The target is a primosomal protein N' 3' DNA-binding domain-containing protein from Rhizobiaceae.

Target sequence: MTEATALLVAAVKFKWQKDDKTYDYFIPNGLAPLVEVGRKVVVETARGETTVEVVSIKSESEKAQKTILRIVEPEVADEGEKA

Starting nanobody, numbered sequentially along the chain: QVQLQESGGGLVQAGGSLRLSCAASGGILKYYLMAWFRQAPGKAREFAAGIRFAESSTDYEDSVKGRFTISRDNAKNTMYLQMNSLKPEDTAVYYCAAMYVPYADYPFYEEDVDYWGKGTQVTVSS

Here is the predicted structure of the unmutated complex.
Amino acid sequence: MTEATALLVAAVKFKWQKDDKTYDYFIPNGLAPLVEVGRKVVVETARGETTVEVVSIKSESEKAQKTILRIVEPEVADEGEKA
Amino acid sequence: QVQLQESGGGLVQAGGSLRLSCAASGGILKYYLMAWFRQAPGKAREFAAGIRFAESSTDYEDSVKGRFTISRDNAKNTMYLQMNSLKPEDTAVYYCAAMYVPYADYPFYEEDVDYWGKGTQVTVSS
């Protein structure tokens, strides 16, 4: 916990954004094997947790600041979609 | 598509005031924050003021803080910039911008602006 390994970065899209507009989020090491292009993941936003889609994966980013919270599984209860 | 239309620019003496307006149309503004950028002669376009979803969540570039006030009228779908104590260095083309920011402390990067207005000239004479 005293030192961190460099994290991969996911470029994600929000469903209301145009296809070529993405935002960068860090991928936590524990989620890295599960995150791939097309995966739905949950991120924190100014209005709460939101499901987004991974468009690409990068080894670095100048703009990433926040981290993916979790992946969305087909059989997992929806905890991040509360009203 | 979102369309932004600025008004209120013009010539004013130093120490004077102007109020800029930006009317927005297109029906999707609830996902976008609004901001003003400005471009002084011979300089890059720079962030001046922004207003987030909460009416009290405003950001200002240091050189305008305390003199400029950004606000909005949700009923008219219009953003305003009240500019007081104007200085010659405030001379610039002022652009209305609409952009999505994913989280509360995300900067107003020019490269992330989704929709721009055409700009309105503000000229402050001494």

All structures and effects described here are computational predictions, and none has been confirmed by experiment.

The first design carries Pro107→Thr + Tyr109→Asp, both in the nanobody's CDR3, and is computed to be unfavorable relative to its parent, the starting sequence. In the parent, Pro107 only grazes the target's Gln65, while Tyr109 rests against the target's Lys63. Aspartate could in principle pair with that lysine, but the model finds no reliable arrangement for the complex. Losing either the aromatic surface or the proline's rigidity may be responsible.

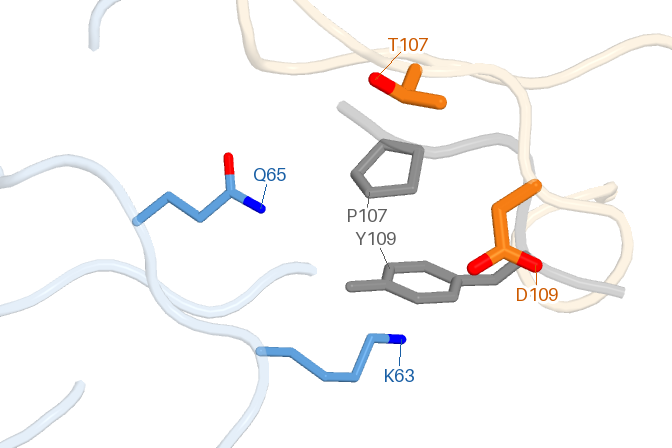
Pro107→Thr + Tyr109→Asp near the target's Lys63 and Gln65, with old side chains in gray, new ones in orange and target residues in blue. In every panel, a dashed line is a polar contact in that particular model; the text goes by what most predictions agree on, which may be fewer bonds.

With Tyr103→Thr + Asp114→Tyr, the modelled interaction gets weaker. The parent's Tyr103, in CDR3, lies against Tyr25, Gln65 and Lys66 of the target, and its Asp114 forms a salt bridge with the target's Lys21. Threonine is probably too short to cover the same surface, and tyrosine lacks the charge for the bridge. The variant cannot be placed with confidence, and the two effects cannot be separated.

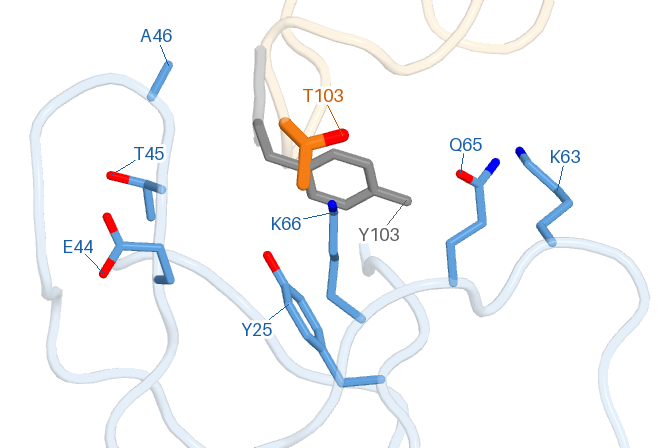
Tyr103→Thr, overlaid on the parent's pose, with the target's Tyr25, Thr45, Gln65 and Lys66.

Asp105→Tyr + Tyr106→Glu is predicted to be harmful. These adjacent CDR3 residues do different jobs in the parent: Asp105 pairs with the charge of the target's Lys66, and Tyr106 packs against the target's Tyr23. The mutations effectively exchange the places of acid and ring, which plausibly leaves each facing a less suitable partner. The resulting binding mode is uncertain.

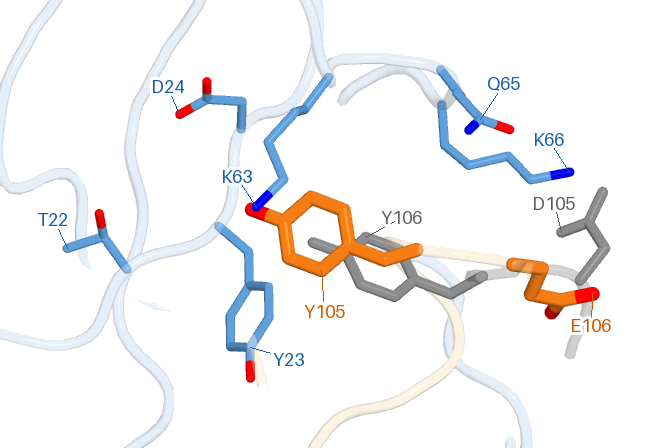
Asp105→Tyr + Tyr106→Glu, overlaid on the parent's pose, near the target's Tyr23 and Lys66.

The single mutation Pro102→Phe makes the nanobody less likely to bind, by the model. Pro102 in CDR3 sits against the target's Phe14 and Tyr23, and its backbone is hydrogen-bonded to that of the target's Ala46. Although phenylalanine might seem suited to aromatic neighbors, no dependable pose emerges. The site probably needs a compact residue, and proline may also hold the loop in shape for the backbone bond.

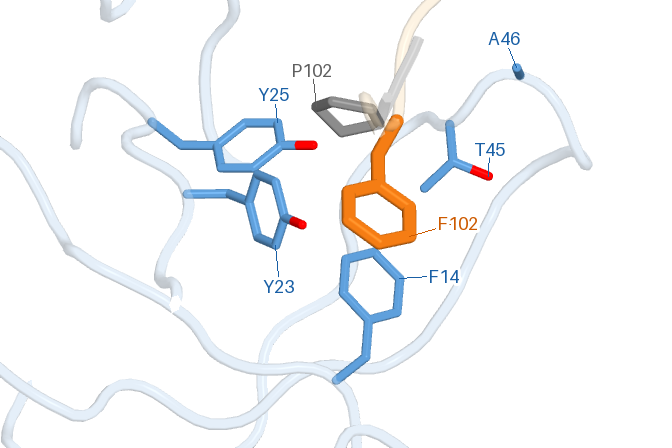
Pro102→Phe among the target's Phe14, Tyr23 and Ala46.

Tyr106→Arg + Tyr109→Phe is computed to be unfavorable. The parent's two tyrosines contact the target's Tyr23 and Lys63, respectively. Phenylalanine keeps the ring at position 109, whereas arginine replaces the ring at 106 with a flexible cation near a lysine-bearing surface. Arginine is thus the likelier cause, but neither mutation is isolated, and the docking is too uncertain to reveal new contacts.

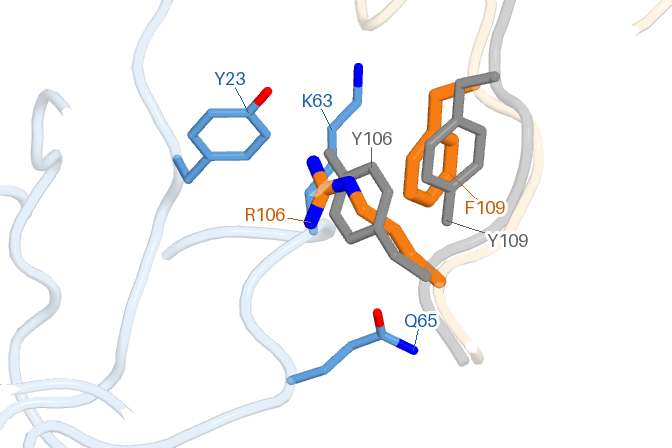
Tyr106→Arg + Tyr109→Phe beside the target's Tyr23, Lys63 and Gln65.

Lys30→Glu + Tyr100→Phe is predicted to be advantageous. Lys30 in CDR1 has no persistent partner, whereas Glu30 forms a salt bridge with the target's Arg47. In CDR3, Phe100 does what the tyrosine did, packing against the target's Phe14, Trp16 and Tyr23 and hydrogen-bonding to Tyr23 through its backbone. The hydroxyl therefore appears dispensable. The new charge pair is a plausible source of the gain, although the ring change may contribute, and both mutations pass into the new parent.

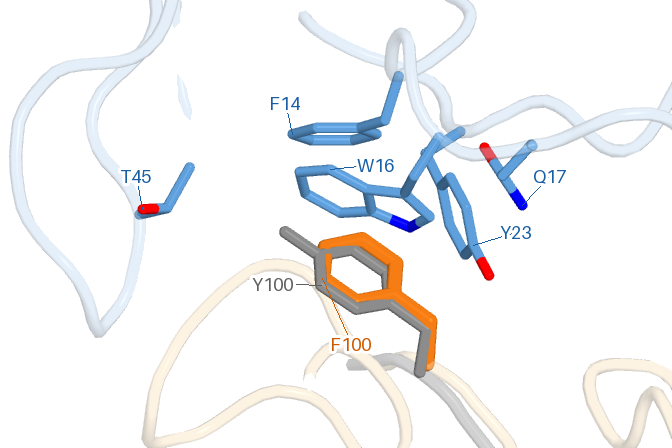
Tyr100→Phe against the target's Phe14, Trp16 and Tyr23.

When Leu29→Ser is added in CDR1, the modelled interaction gets stronger. Leu29 makes no lasting contact, and Ser29 merely brushes the target's Trp16. The larger changes lie elsewhere: the nanobody's Tyr32 hydrogen-bonds to the backbone of the target's Lys18, the backbone of its Asp114 bonds to the same residue, and its Phe53 settles against the target's Ala46. A small polar side chain may let CDR1 and its neighbors seat differently. Ser29 is carried forward.

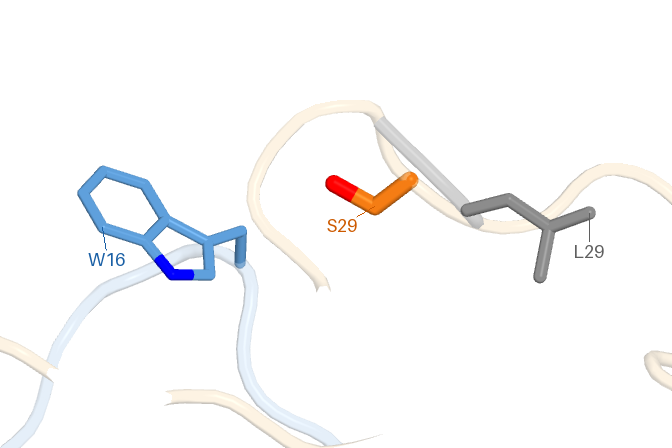
Leu29→Ser next to the target's Trp16.

Tyr32→Lys + Phe53→Ile + Tyr103→Asn, with a mutation in each CDR, is predicted to be severely damaging. In the parent, Tyr32 bonds to the backbone of the target's Lys18, Phe53 contacts Ala46, and Tyr103 spans Tyr25, Thr45, Gln65 and Lys66. With all three rings gone, the model cannot settle on a complex. Asparagine, like threonine earlier, seems too small for position 103, though the other mutations may share the cost.

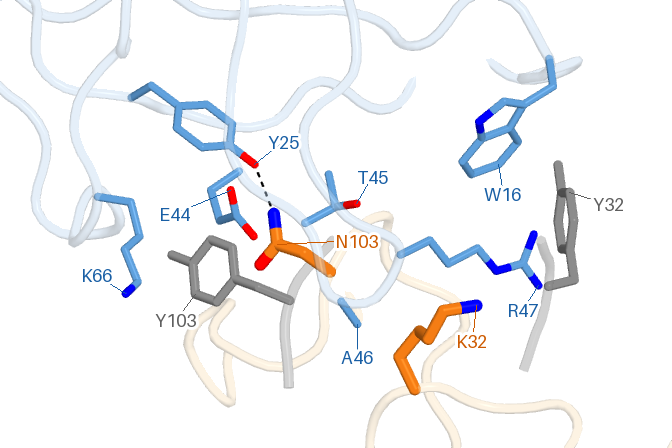
Tyr32→Lys and Tyr103→Asn with the target's Trp16, Tyr25, Thr45 and Lys66.

Asp112→Leu, in CDR3, leaves the nanobody much less likely to bind, by the model. Both side chains pack against the target's Tyr23, so the direct contact does not explain the result. Farther away, the nanobody's Tyr32 loses its bond to the Lys18 backbone and its Tyr103 loses contact with Thr45. The aspartate may help position the loop, or supply a useful negative charge near the target's Lys21 and Lys63.

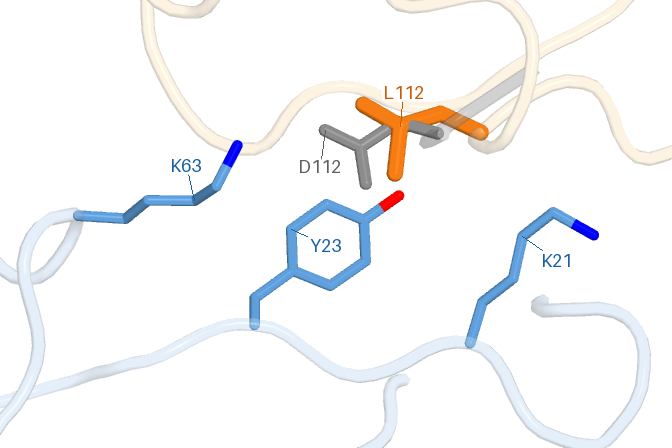
Asp112→Leu near the target's Lys21, Tyr23 and Lys63.

Pro102→Trp + Tyr106→Asp is computed to be highly unfavorable. Both parent residues lean on the target's Tyr23, and Pro102 also provides the Phe14 contact and the backbone bond to Ala46. Tryptophan is bulkier still than the phenylalanine tried at 102, while aspartate puts a charge where a ring had packed. Crowding and lost packing could each account for the absence of a credible pose.

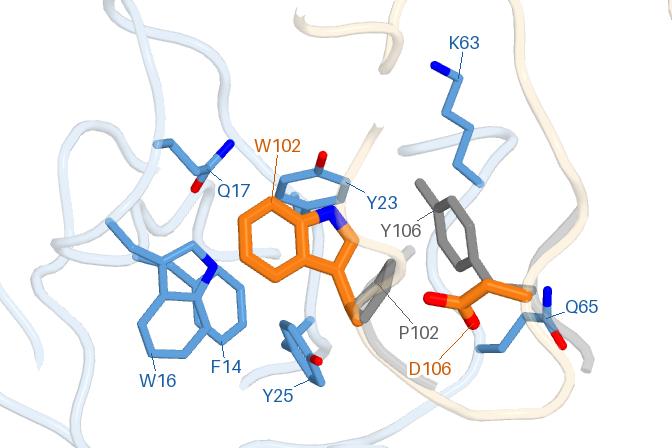
Pro102→Trp + Tyr106→Asp, overlaid on the parent's pose, with the target's Phe14, Tyr23 and Tyr25.

For Tyr31→Ile + Tyr106→Leu + Tyr115→Glu, the modelled interaction gets far weaker. The parent's Tyr31, in CDR1, contacts the target's Trp16 and Arg47, while in CDR3 Tyr106 contacts Tyr23 and Tyr115 contacts Lys18. Isoleucine and leucine preserve hydrophobic character but lack a flat face, which may matter against aromatic partners. The variant's placement is unreliable, so no individual mutation can be blamed.

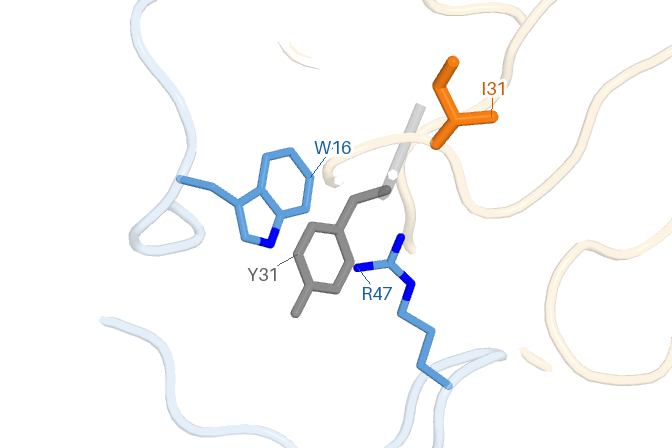
Tyr31→Ile beside the target's Trp16 and Arg47.

Tyr31→His + Tyr32→Asn + Asp114→Ser is predicted to be helpful. His31 keeps a ring against the target's Trp16 but gives up Arg47, and Asn32 no longer reaches the Lys18 backbone. The parent's Asp114 contacts the target's Lys18 and forms a salt bridge with Lys21, yet also lies close to the like-charged Asp19. Ser114 trades these interactions for a hydrogen bond to Asp19. The nanobody's Glu111 also gains a backbone bond to Lys21, while its Tyr115 leaves Lys18. Relief of the repulsion may outweigh the lost contacts, though the gain belongs to the three mutations together, and this design becomes the parent.

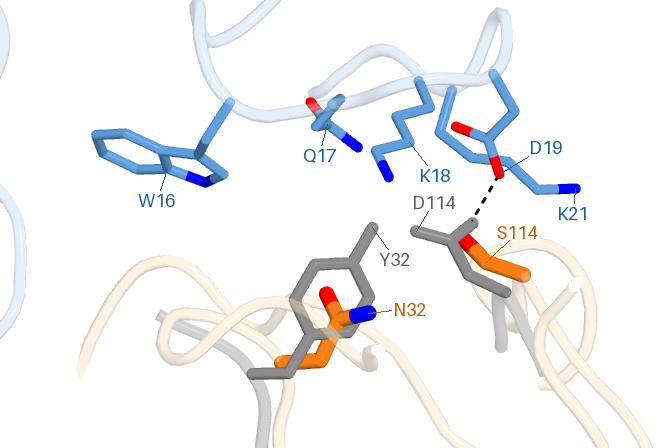
Tyr32→Asn and Asp114→Ser near the target's Lys18, Asp19 and Lys21.

Tyr115→Arg, at the end of CDR3, is predicted to be very harmful. Neither residue touches the target consistently, so the effect appears indirect. The nanobody's His31 loses Trp16, its Tyr103 loses Thr45, and its Val113 loses a backbone hydrogen bond to Lys21. Tyrosine may support the loop from within the nanobody, or the added positive charge may be unwelcome near the target's Lys18.

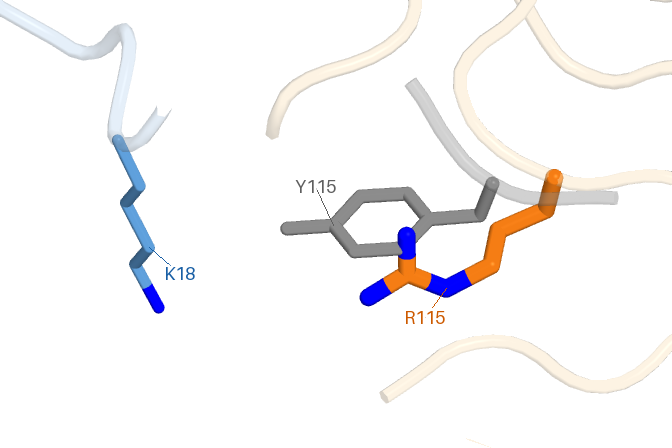
Tyr115→Arg with the target's Lys18.

The design with Phe53→Arg + Asp112→Ile is far less likely to bind, by the model. Phe53 in CDR2 only skims the target's Arg47, and Arg53 finds no stable partner. Ile112 keeps the packing against the target's Tyr23 but cannot form the aspartate's salt bridge with Lys63. The nanobody's Tyr103 gains a hydrogen bond to the Gln65 backbone while losing Thr45, and its Tyr106 gains a bond to the Asp24 backbone and contact with Lys63. These additions do not compensate. Together with the leucine result, this suggests that hydrophobic packing alone is insufficient at 112, although Arg53 may also be costly.

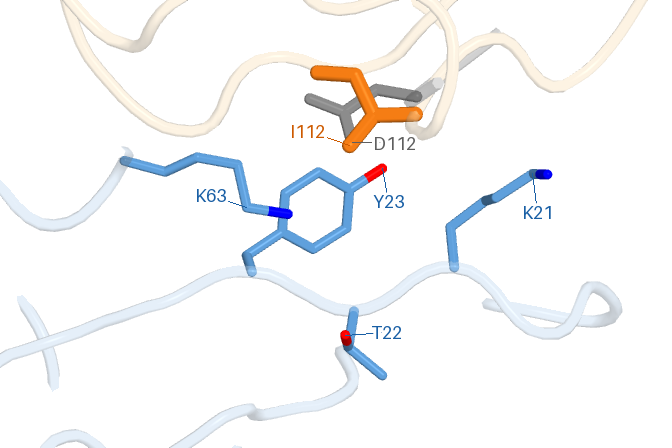
Asp112→Ile among the target's Lys21, Tyr23 and Lys63.

His31→Tyr + Phe100→Tyr restores two starting residues and is computed to be strongly unfavorable. Position 31 still packs against the target's Trp16, and position 100 keeps its contacts with Phe14, Trp16 and Tyr23, including the backbone bond. Elsewhere, the nanobody's Glu30 gains contact with Trp16 and its Tyr103 loses Thr45. Such small differences do not readily explain so large an effect, but at least one of the smaller rings appears preferable in this background.

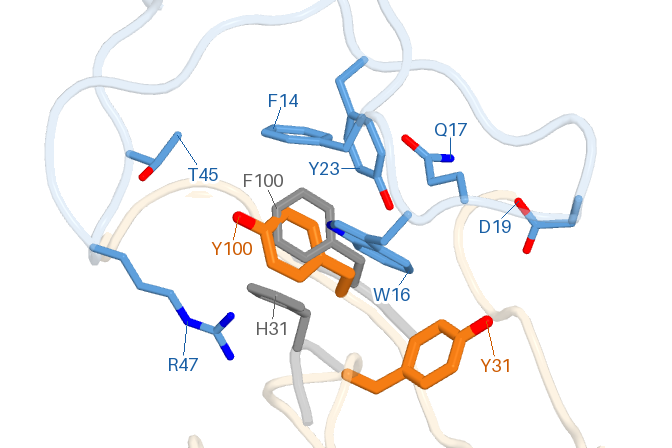
His31→Tyr + Phe100→Tyr around the target's Phe14, Trp16 and Tyr23.

Tyr103→Arg + Tyr106→Glu + Tyr109→Lys is predicted to be deeply damaging. In the parent, Tyr103 covers the target's Tyr25, Thr45, Gln65 and Lys66, Tyr106 meets Tyr23, and Tyr109 meets Lys63. The mutations replace all of this aromatic surface with charged chains, and would bring positive charges toward Lys63 and Lys66. Lost packing and repulsion probably combine, and the model offers no trustworthy complex.

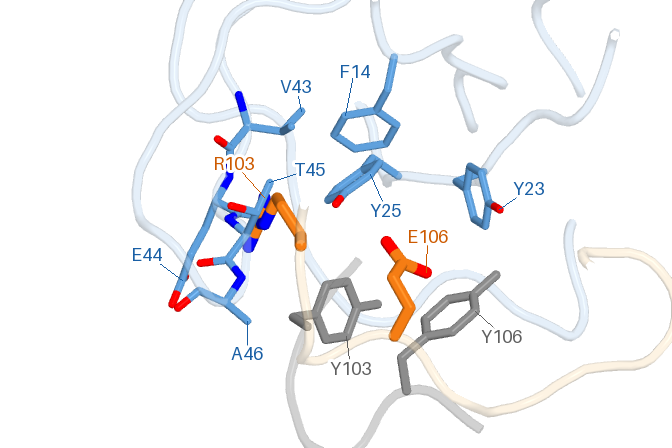
Tyr103→Arg and Tyr106→Glu, overlaid on the parent's pose, with the target's Tyr23, Tyr25 and Thr45.

The best design overall carries Leu29→Ser + Lys30→Glu + Tyr31→His + Tyr32→Asn + Tyr100→Phe + Asp114→Ser. Its modelled interaction is much stronger than that of the starting nanobody, and its interface is predicted with confidence.

Final sequence: QVQLQESGGGLVQAGGSLRLSCAASGGISEHNLMAWFRQAPGKAREFAAGIRFAESSTDYEDSVKGRFTISRDNAKNTMYLQMNSLKPEDTAVYYCAAMFVPYADYPFYEEDVSYWGKGTQVTVSS

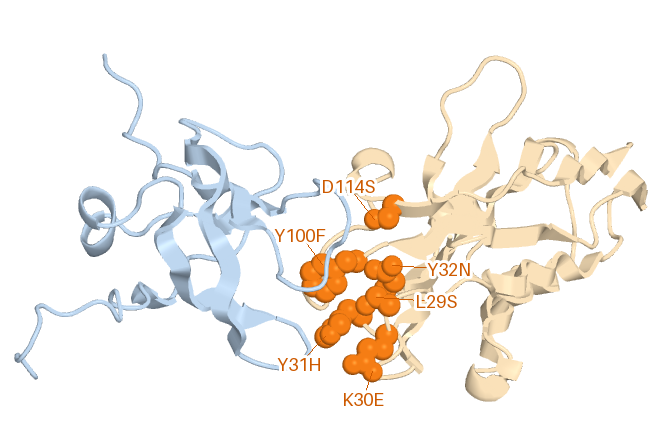
The whole final complex, with the target in pale blue, the nanobody in pale orange and side chains that differ from the start as orange spheres.

The predictions favor a binder that covers the target's aromatic patch of Phe14, Trp16 and Tyr23, chiefly with CDR3. Phenylalanine at 100 and a compact proline at 102 pack there and make backbone bonds to Tyr23 and Ala46, with histidine at 31 against Trp16. Tyrosines at 103, 106 and 109 extend the interface to the target's Tyr25, Thr45 and Lys63–Lys66 segment. Every design that replaces one of them fares worse, although always with other mutations present.

Around this core, the model favors acids at 111 and 112 to pair with the target's Lys63, backbone bonds from 111 and 113 to Lys21, and a small neutral hydrogen-bonding residue at 114 facing Asp19. Serine at 29 and tyrosine at 115 seem to help indirectly. Glutamate at 30 is retained, but its bridge to Arg47 is not among the final contacts. The changes to avoid, by these predictions, are bulky rings at 102, aliphatic residues at 112, the return of tyrosine to both 31 and 100, and charged or small replacements for the CDR3 tyrosines, including positive charges near the target's lysines.